Interviewer: The target is a DUF2249 domain-containing protein from Burkholderiales: MAPKERRSLVFGKFDQLGVNATMELINDQDPVTLRSQFELEKPNLFSWETLESGPEVWRVAVTKLKTKHGAGHCCGACGG

The starting binder is a nanobody: QVQLQESGGGLVQAGGSLRLSCAASRSLDDDYSLNWYRQPPGMQRELVATIRRGGRTNYADSVKGRFTISRDRARNTVYLQMNSLKPEDTGVYYCNARERIPRVGLAIAYWGQGTQVTVSS

Here is the predicted structure of the unmutated complex.
């Protein structure tokens, strides 16, 4: 399984979350690499709560706390 | 973007009925299982009902015979029909969808924000 493909997919799903929405990651291994990538790429934007820690199933709740922009509305001309 | 929005909560008398809806912002195909959870005041969130691929359902013992989970694939919506409501059914009800992504060996689950159900005597 390619870790970079998994990272891109998970980050895409997270970016699509609304503020205060939660997604759970369910995996057969401890997702330590994904956690480190979230800490590097999205500091202060998420929370990470381990709900189940193996040995057969790891389940983690990832909540979006805020967006990078902070502003609630924007037209197409606002840019980023 | 997958977002889940619950609706249909409110105040209802004991013995009454209520139907909760959970609309998904995108199509949910057969790779999703759909669940309803509830969190009573001051208590832990608990599973209430599940509908899996193929339409198989499971219910918590406390709601069997009174609650029915169903889905409308054309509307991307899952329902929880709640009959013979009791004060014990009071709580925040959450919709949950689990998506399996076999290509990367991962499952992702999504939660709605919840809808309040209050059952008065």
């Amino acid at each position: 399984m390619a870790p970079k493909e998994r990272r891109s997919l998970v980050f895409g799903k997270f970016d699509q979350l609304g503020v205060n929405a939660t997604m759970e990651l369910i995996n057969d291994q401890d997702p330590v690499t994904l956690r480190s990538q979230f800490e590097l790429e999205k500091p202060n934007l998420f929370s990470w709560e381990t709900l189940e820690s193996g040995p057969e199933v790891w389940r983690v709740a990832v909540t979006k706390l805020k967006t990078k922009h902070g502003a609630g509305h924007c037209c197409g001309a606002c840019g980023g | 973007q997958v977002q889940l929005q619950e609706s249909g909560g409110g105040l209802v008398q004991a013995g009454g009925s209520l139907r909760l809806s959970c609309a998904a912002s995108r199509s949910l195909d057969d790779d999703y299982s759909l669940n309803w959870y509830r969190q009573p005041p001051g208590m832990q969130r608990e599973l209430v009902a599940t509908i899996r691929r193929g339409g198989r359902t499971n219910y918590a013992d406390s709601v069997k015979g009174r609650f029915t989970i169903s889905r409308d694939r054309a509307r991307n919506t899952v329902y929880l029909q709640m009959n013979s409501l009791k004060p014990e059914d009071t709580g925040v009800y959450y919709c949950n969808a689990r998506e399996r992504i076999p290509r990367v060996g991962l499952a992702i689950a999504y939660w709605g924000q919840g809808t309040q159900v209050t059952v008065s005597s």

How does it sit?

Designer: All structures and binding effects here are computed predictions, not laboratory measurements. Numbering is sequential along each chain. The binder's CDR3 loop runs along a target strand, with Ala107, Ala109 and framework Trp111 making backbone hydrogen bonds to target Ile26, Glu24 and Thr22. Ile108 rests against target Lys13, Met23 and Leu25, while Glu99 and Arg103 form salt bridges with Lys13 and Glu5 on a target helix.

Interviewer: Does the binder attach better after Arg98Ile/Leu106Ile?

Designer: No, it is predicted to attach about as before, so the starting design stays. Ile98 trades a likely repulsion from target Arg59 for contact with target Ile26, while Ile106 loses touch with target Asn27.

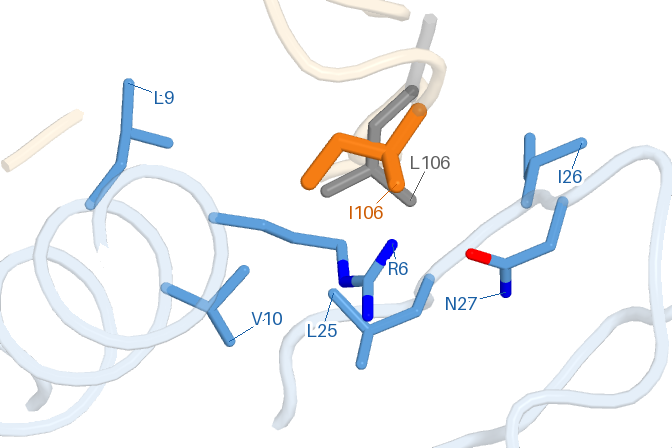
Leu106Ile, with the old side chain gray, the new one orange, and target residues including Arg6 and Asn27 blue. Dashes in these pictures mark polar contacts in a single prediction; the text goes by what most predictions agree on, which may be fewer bonds.

Interviewer: What is the impact of Ile101Tyr/Ala109Arg?

Designer: Predicted binding strength increases, and both mutations carry forward. Tyr101 keeps the contact with target Leu9 and adds a hydrogen bond to target Lys13. Arg109 lies against target Ile26 and forms a salt bridge with target Glu24, despite nearing target Arg59. Either could explain the gain.

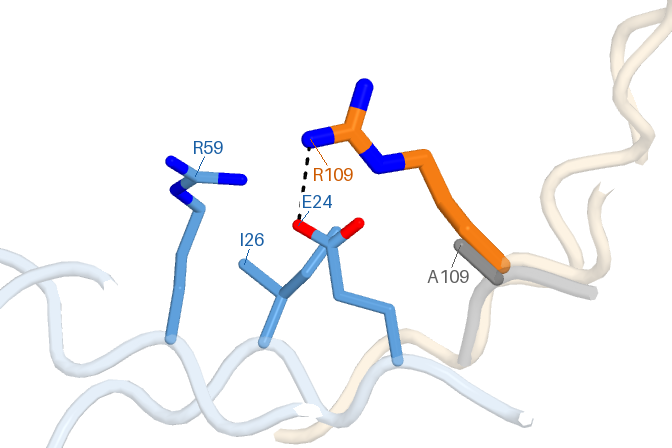
Ala109Arg with target Glu24, Ile26 and Arg59.

Interviewer: Does Arg98Ile/Ile108Asp at least match the best design so far?

Designer: No, it falls far short, with no reliable predicted pose. Ile98 was tolerated earlier, so the likelier cause is Asp108 bringing a charge against hydrophobic target Met23 and Leu25.

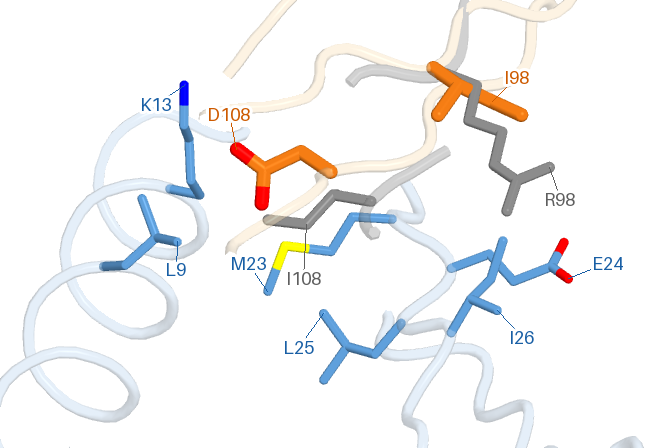
Arg98Ile/Ile108Asp overlaid on the earlier pose, with target Met23, Leu25 and Ile26.

Interviewer: Should I prioritize Asp30Gly/Ala107Leu?

Designer: Yes, predicted binding rises, and both are kept. Position 30 has no stable target contact either way. Leu107 retains the backbone bond to target Ile26 and may cover its side chain better than alanine, but neither mutation is isolated.

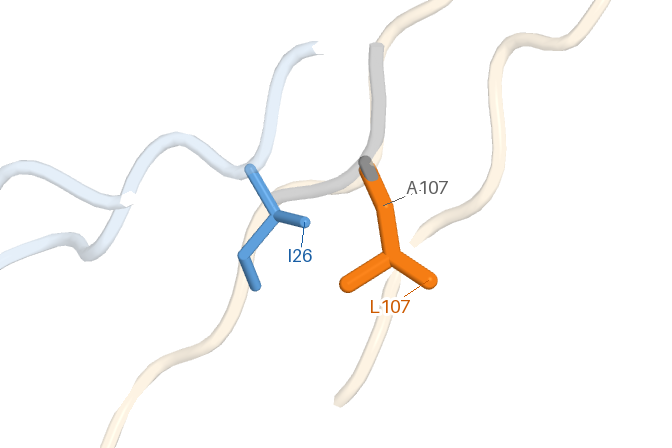
Ala107Leu beside target Ile26.

Interviewer: Does Arg26Gly/Tyr101Lys improve attachment?

Designer: No, it is expected to attach less well. Gly26 removes a positive charge near target Lys13, but Lys101 puts another there and gives up the tyrosine's hydrogen bond, probably a poor exchange.

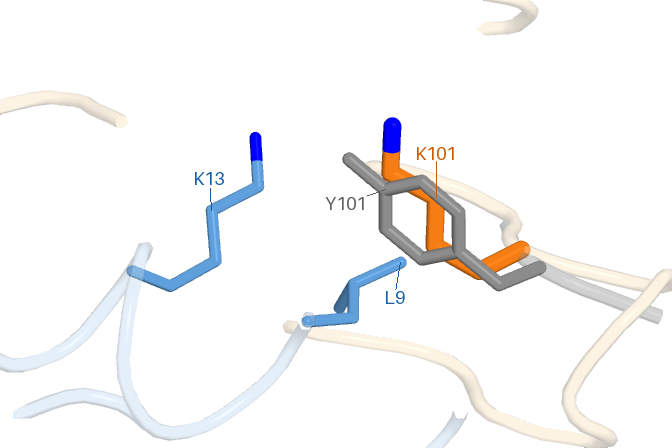
Tyr101Lys with target Leu9 and Lys13.

Interviewer: How does Arg26Lys/Glu99Gln affect binding strength?

Designer: It decreases sharply in the prediction. Lys26 makes no lasting contact, and neutral Gln99 cannot keep the salt bridge to target Lys13, plausibly the main cost. Arg103 also loses its bridge to target Glu5.

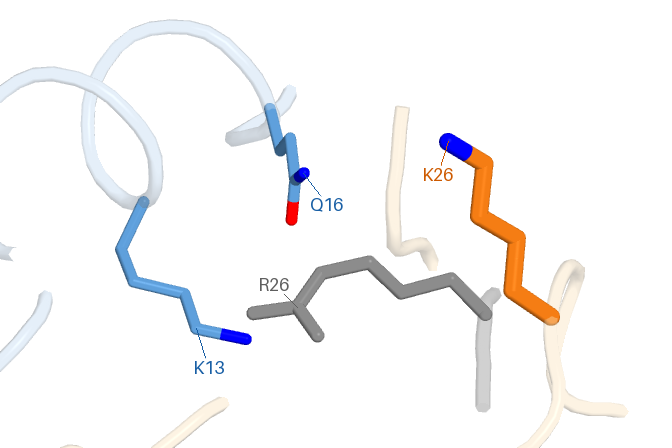
Arg26Lys with target Lys13 and Gln16.

Interviewer: Is Glu99Ile/Leu107Ile as good as the best design so far?

Designer: No, it is predicted to be far weaker. Ile99 loses the bridge to target Lys13, and the pose shifts, moving the backbone bond of residue 107 from target Ile26 to Glu24.

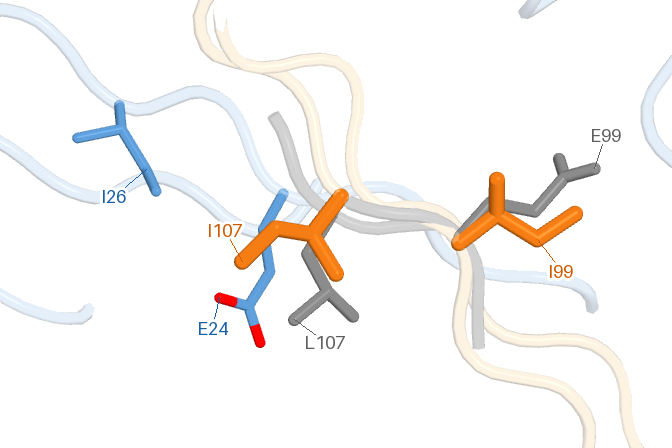
Glu99Ile/Leu107Ile with target Glu24 and Ile26, the old binder overlaid on the new pose.

Interviewer: Does Leu106Asp/Arg109His deserve priority?

Designer: No, modelled binding falls steeply. Asp106 gains a salt bridge to target Arg6 and a hydrogen bond to target Asn27, but abandons target Leu25. His109 loses the bridge to target Glu24. The new polar contacts apparently cannot compensate.

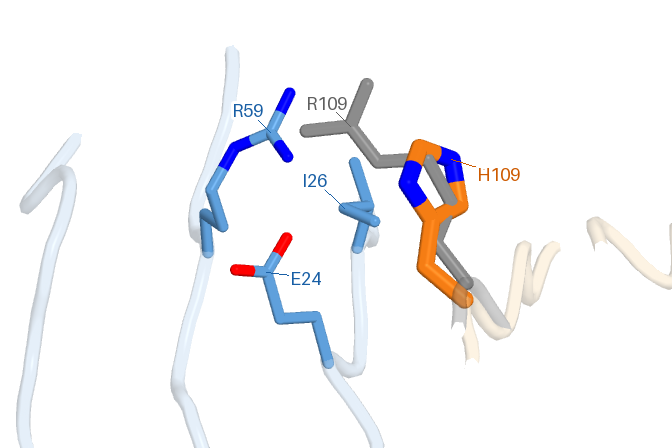
Arg109His with target Glu24, Ile26 and Arg59.

Interviewer: Does the binder attach better with Glu99Phe/Ile108Asn?

Designer: No, predicted attachment is far poorer, and no dependable pose emerges. The variant removes both the charge paired with target Lys13 and the hydrophobic side chain against target Met23 and Leu25. Either loss could be responsible.

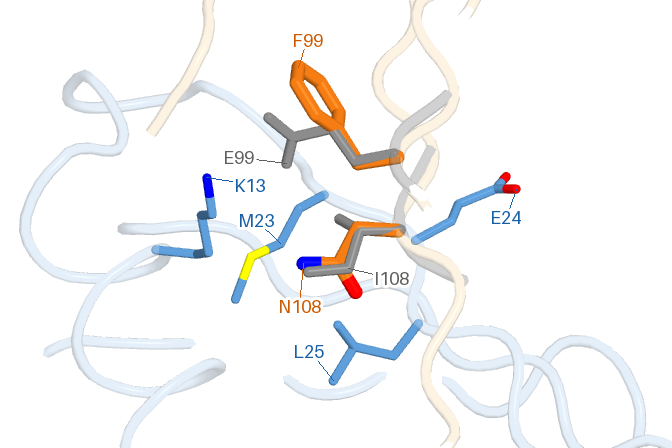
Glu99Phe/Ile108Asn overlaid on the earlier pose, with target Lys13, Met23 and Leu25.

Interviewer: What does Tyr101Thr/Arg103Ile do to binding?

Designer: Computed binding strength decreases. The shorter Thr101 still touches target Leu9 but loses the hydrogen bond to target Lys13. Ile103 exchanges the bridge to target Glu5 for packing against target Arg6 and Leu9, seemingly too little in return.

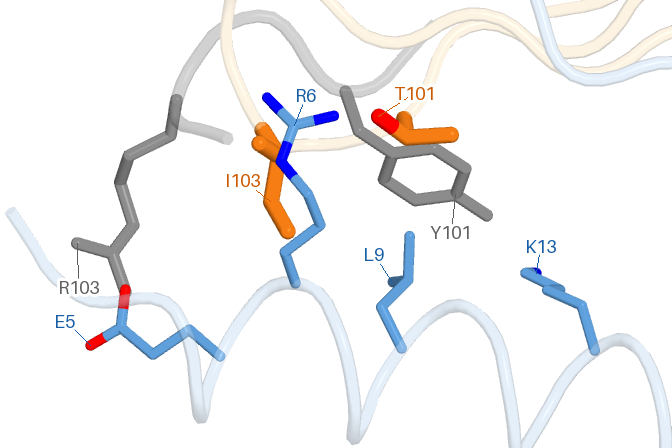
Tyr101Thr/Arg103Ile with target Glu5, Arg6, Leu9 and Lys13.

Interviewer: Does Glu99Gln/Ile108Met clear the bar set by the best design so far?

Designer: No, its predicted binding falls far short, and its placement is uncertain. Gln99 again removes the charge facing target Lys13. Met108 stays hydrophobic but lacks isoleucine's branched shape, and its share of the loss is unclear.

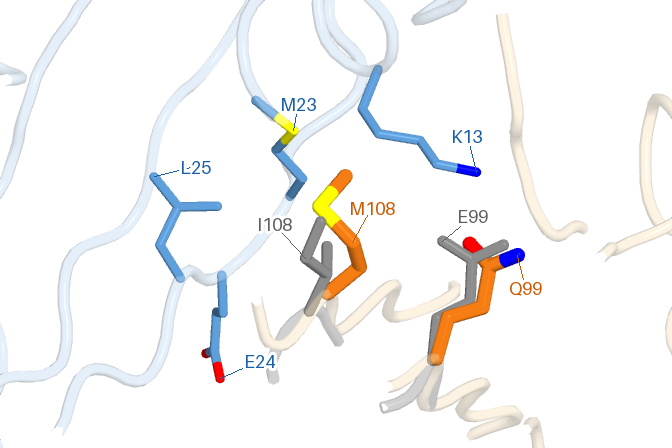
Glu99Gln/Ile108Met overlaid on the earlier pose, with target Lys13, Met23 and Leu25.

Interviewer: Should I favor Tyr101Glu/Val104Lys?

Designer: No, expected binding drops greatly. Glu101 loses the contacts with target Leu9 and Lys13, while Lys104 leaves target Glu5 and Arg6 for target Met1. Charges that look complementary to this helix form no salt bridges here.

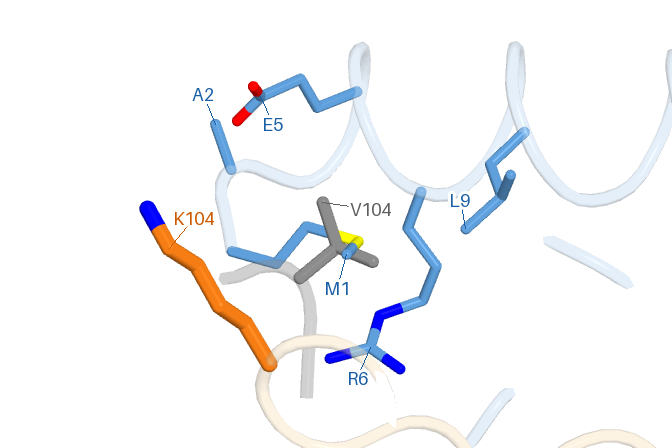
Val104Lys with target Met1, Glu5 and Arg6.

Interviewer: Is attachment better after Ile108His/Arg109Asn?

Designer: No, it is predicted to be much worse, with no trustworthy pose. Histidine probably suits the hydrophobic patch at target Met23 and Leu25 poorly, and Asn109 lacks the charge that paired with target Glu24.

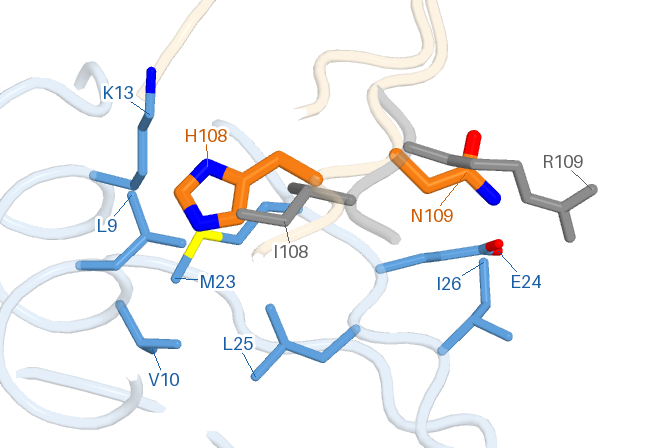
Ile108His/Arg109Asn overlaid on the earlier pose, with target Met23, Glu24 and Leu25.

Interviewer: What is the effect of Val104Tyr/Arg109Leu?

Designer: Predicted binding strength increases, and both carry forward. Where valine touched only target Glu5 and Arg6, Tyr104 also reaches target Ala2 and Leu9, adding a hydrogen bond to target Glu5 and a backbone one to target Arg6. Leu109 keeps its backbone bond to target Glu24 and its packing against target Ile26. It gives up the salt bridge, perhaps offset by removing a positive charge near target Arg59.

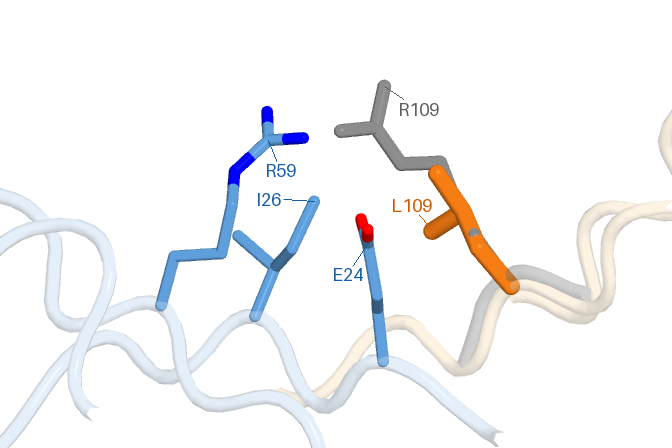
Arg109Leu with target Glu24, Ile26 and Arg59.

Interviewer: Does Gly105Ser/Ile108Asn measure up to the best design so far?

Designer: No, the prediction puts it far below, without a settled pose. Polar Asn108 probably spoils the packing against target Met23 and Leu25. Ser105 replaces a glycine whose backbone bonded to target Asp28, with unknown effect.

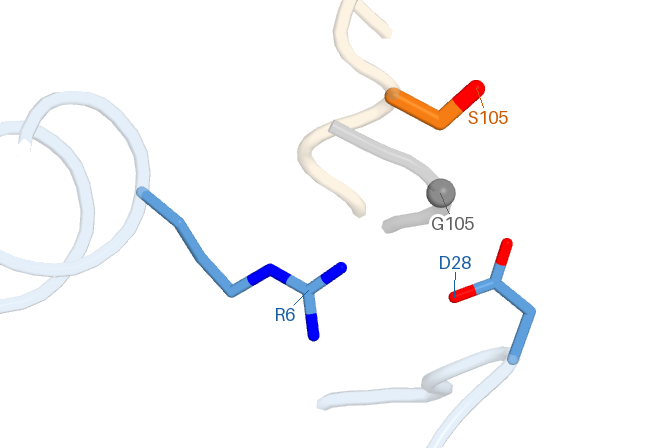
Gly105Ser overlaid on the earlier pose, with target Arg6 and Asp28.

Interviewer: Should Gly105Gln/Leu107Ile be a priority?

Designer: Not particularly, since predicted binding is about unchanged, and neither is kept. Gln105 swaps the backbone bond to target Asp28 for packing against it, and Ile107 preserves both contacts with target Ile26. This suggests Glu99Ile was the larger problem in the earlier Leu107Ile variant.

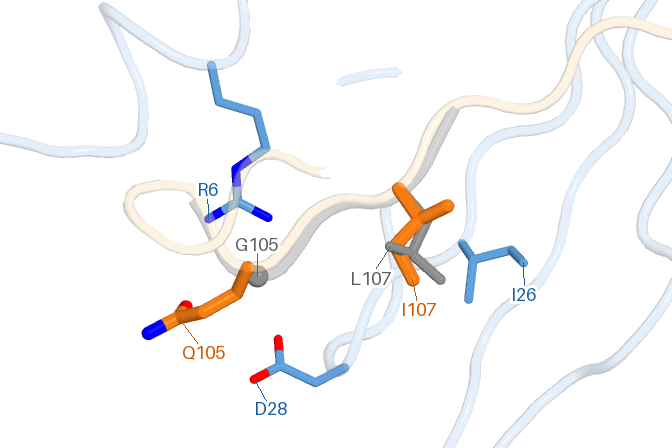
Gly105Gln/Leu107Ile with target Arg6, Ile26 and Asp28.

Interviewer: Does Gly105Tyr/Leu106Ala attach better?

Designer: No, it is modelled as attaching far less well and cannot be placed reliably. Ala106 may be too short to reach target Leu25, or bulky Tyr105 may disturb the loop beside target Asp28.

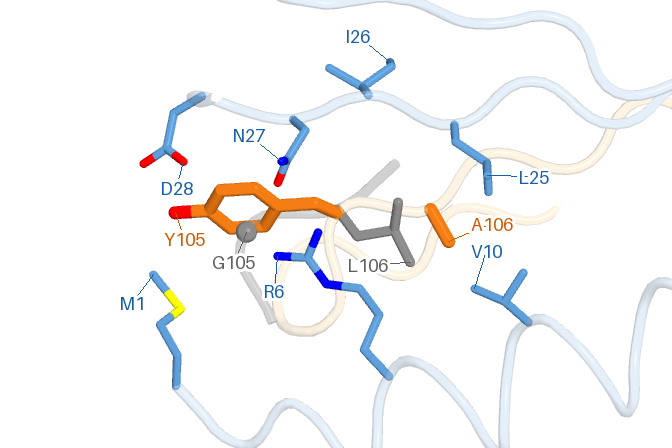
Gly105Tyr/Leu106Ala with target Arg6, Leu25 and Asp28.

Interviewer: How does Gly105Ser/Ile108Tyr change binding strength?

Designer: Predicted strength decreases greatly, with no convincing pose. Tyrosine may be too large for isoleucine's place among target Lys13, Met23 and Leu25, though Ser105 could also contribute.

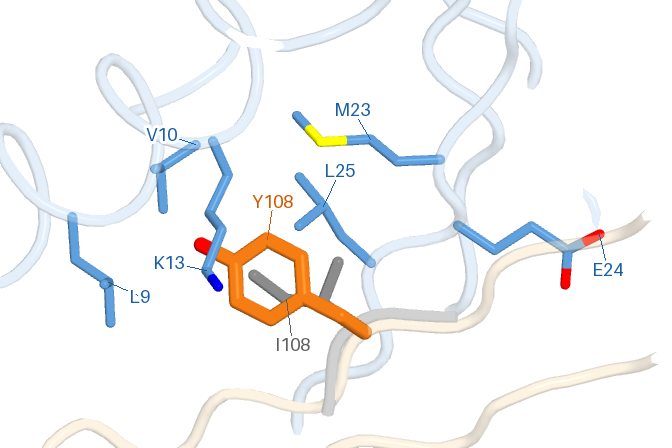
Ile108Tyr with target Lys13, Met23 and Leu25.

Interviewer: Is Tyr101Gln/Leu107Phe at least equal to the best design so far?

Designer: No, it is predicted to fall far short. Gln101 loses the hydrogen bond to target Lys13, and Tyr104 loses its own to target Glu5. Phe107 keeps leucine's contacts with target Ile26, so the contacts may only partly explain so large a drop.

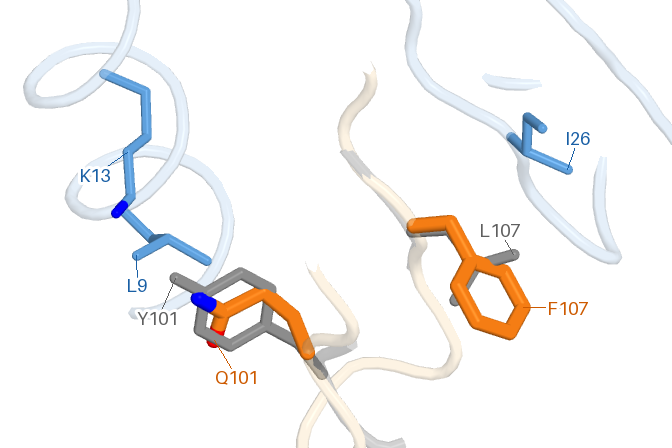
Tyr101Gln/Leu107Phe with target Leu9, Lys13 and Ile26.

Interviewer: Which design is best overall?

Designer: The one carrying Asp30Gly/Ile101Tyr/Val104Tyr/Ala107Leu/Ala109Leu. It is predicted to bind far better than the start, with moderate confidence in its interface.

Its sequence is: QVQLQESGGGLVQAGGSLRLSCAASRSLDGDYSLNWYRQPPGMQRELVATIRRGGRTNYADSVKGRFTISRDRARNTVYLQMNSLKPEDTGVYYCNARERYPRYGLLILYWGQGTQVTVSS

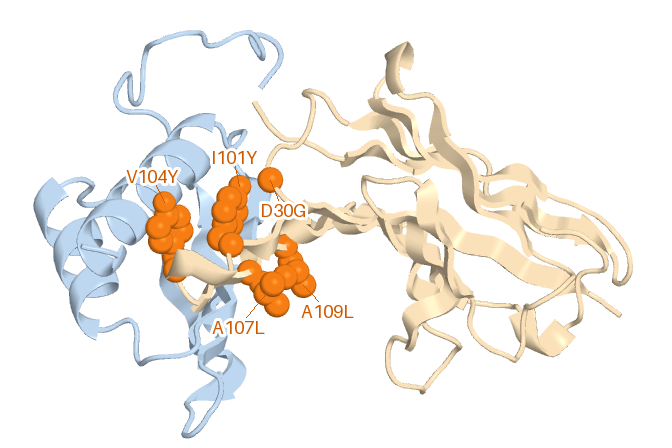
The final complex, with the target pale blue, the binder pale orange, and side chains that differ from the start as orange spheres.

Interviewer: What does this target want from a binder?

Designer: The predictions favor a CDR3 that grips both strand and helix, though paired mutations make each position's role an inference. Along the strand, they favor backbone bonds from binder positions 107 and 109, with aliphatic side chains covering target Ile26. Leucine or isoleucine serves at 107, and 109 needs no charge. Binder Leu106, Ile108 and Tyr110 cover the hydrophobic patch around target Met23 and Leu25.

On the helix, they favor an acidic Glu99 paired with target Lys13, and tyrosines at 101 and 104 that combine packing against target Leu9 with hydrogen bonds to target Lys13 and Glu5.

They disfavor neutralizing binder Glu99, replacing Tyr101 with charged or smaller polar residues, putting lysine at 104, or making Leu106 small or acidic. Every variant replacing binder Ile108 is predicted to bind far worse.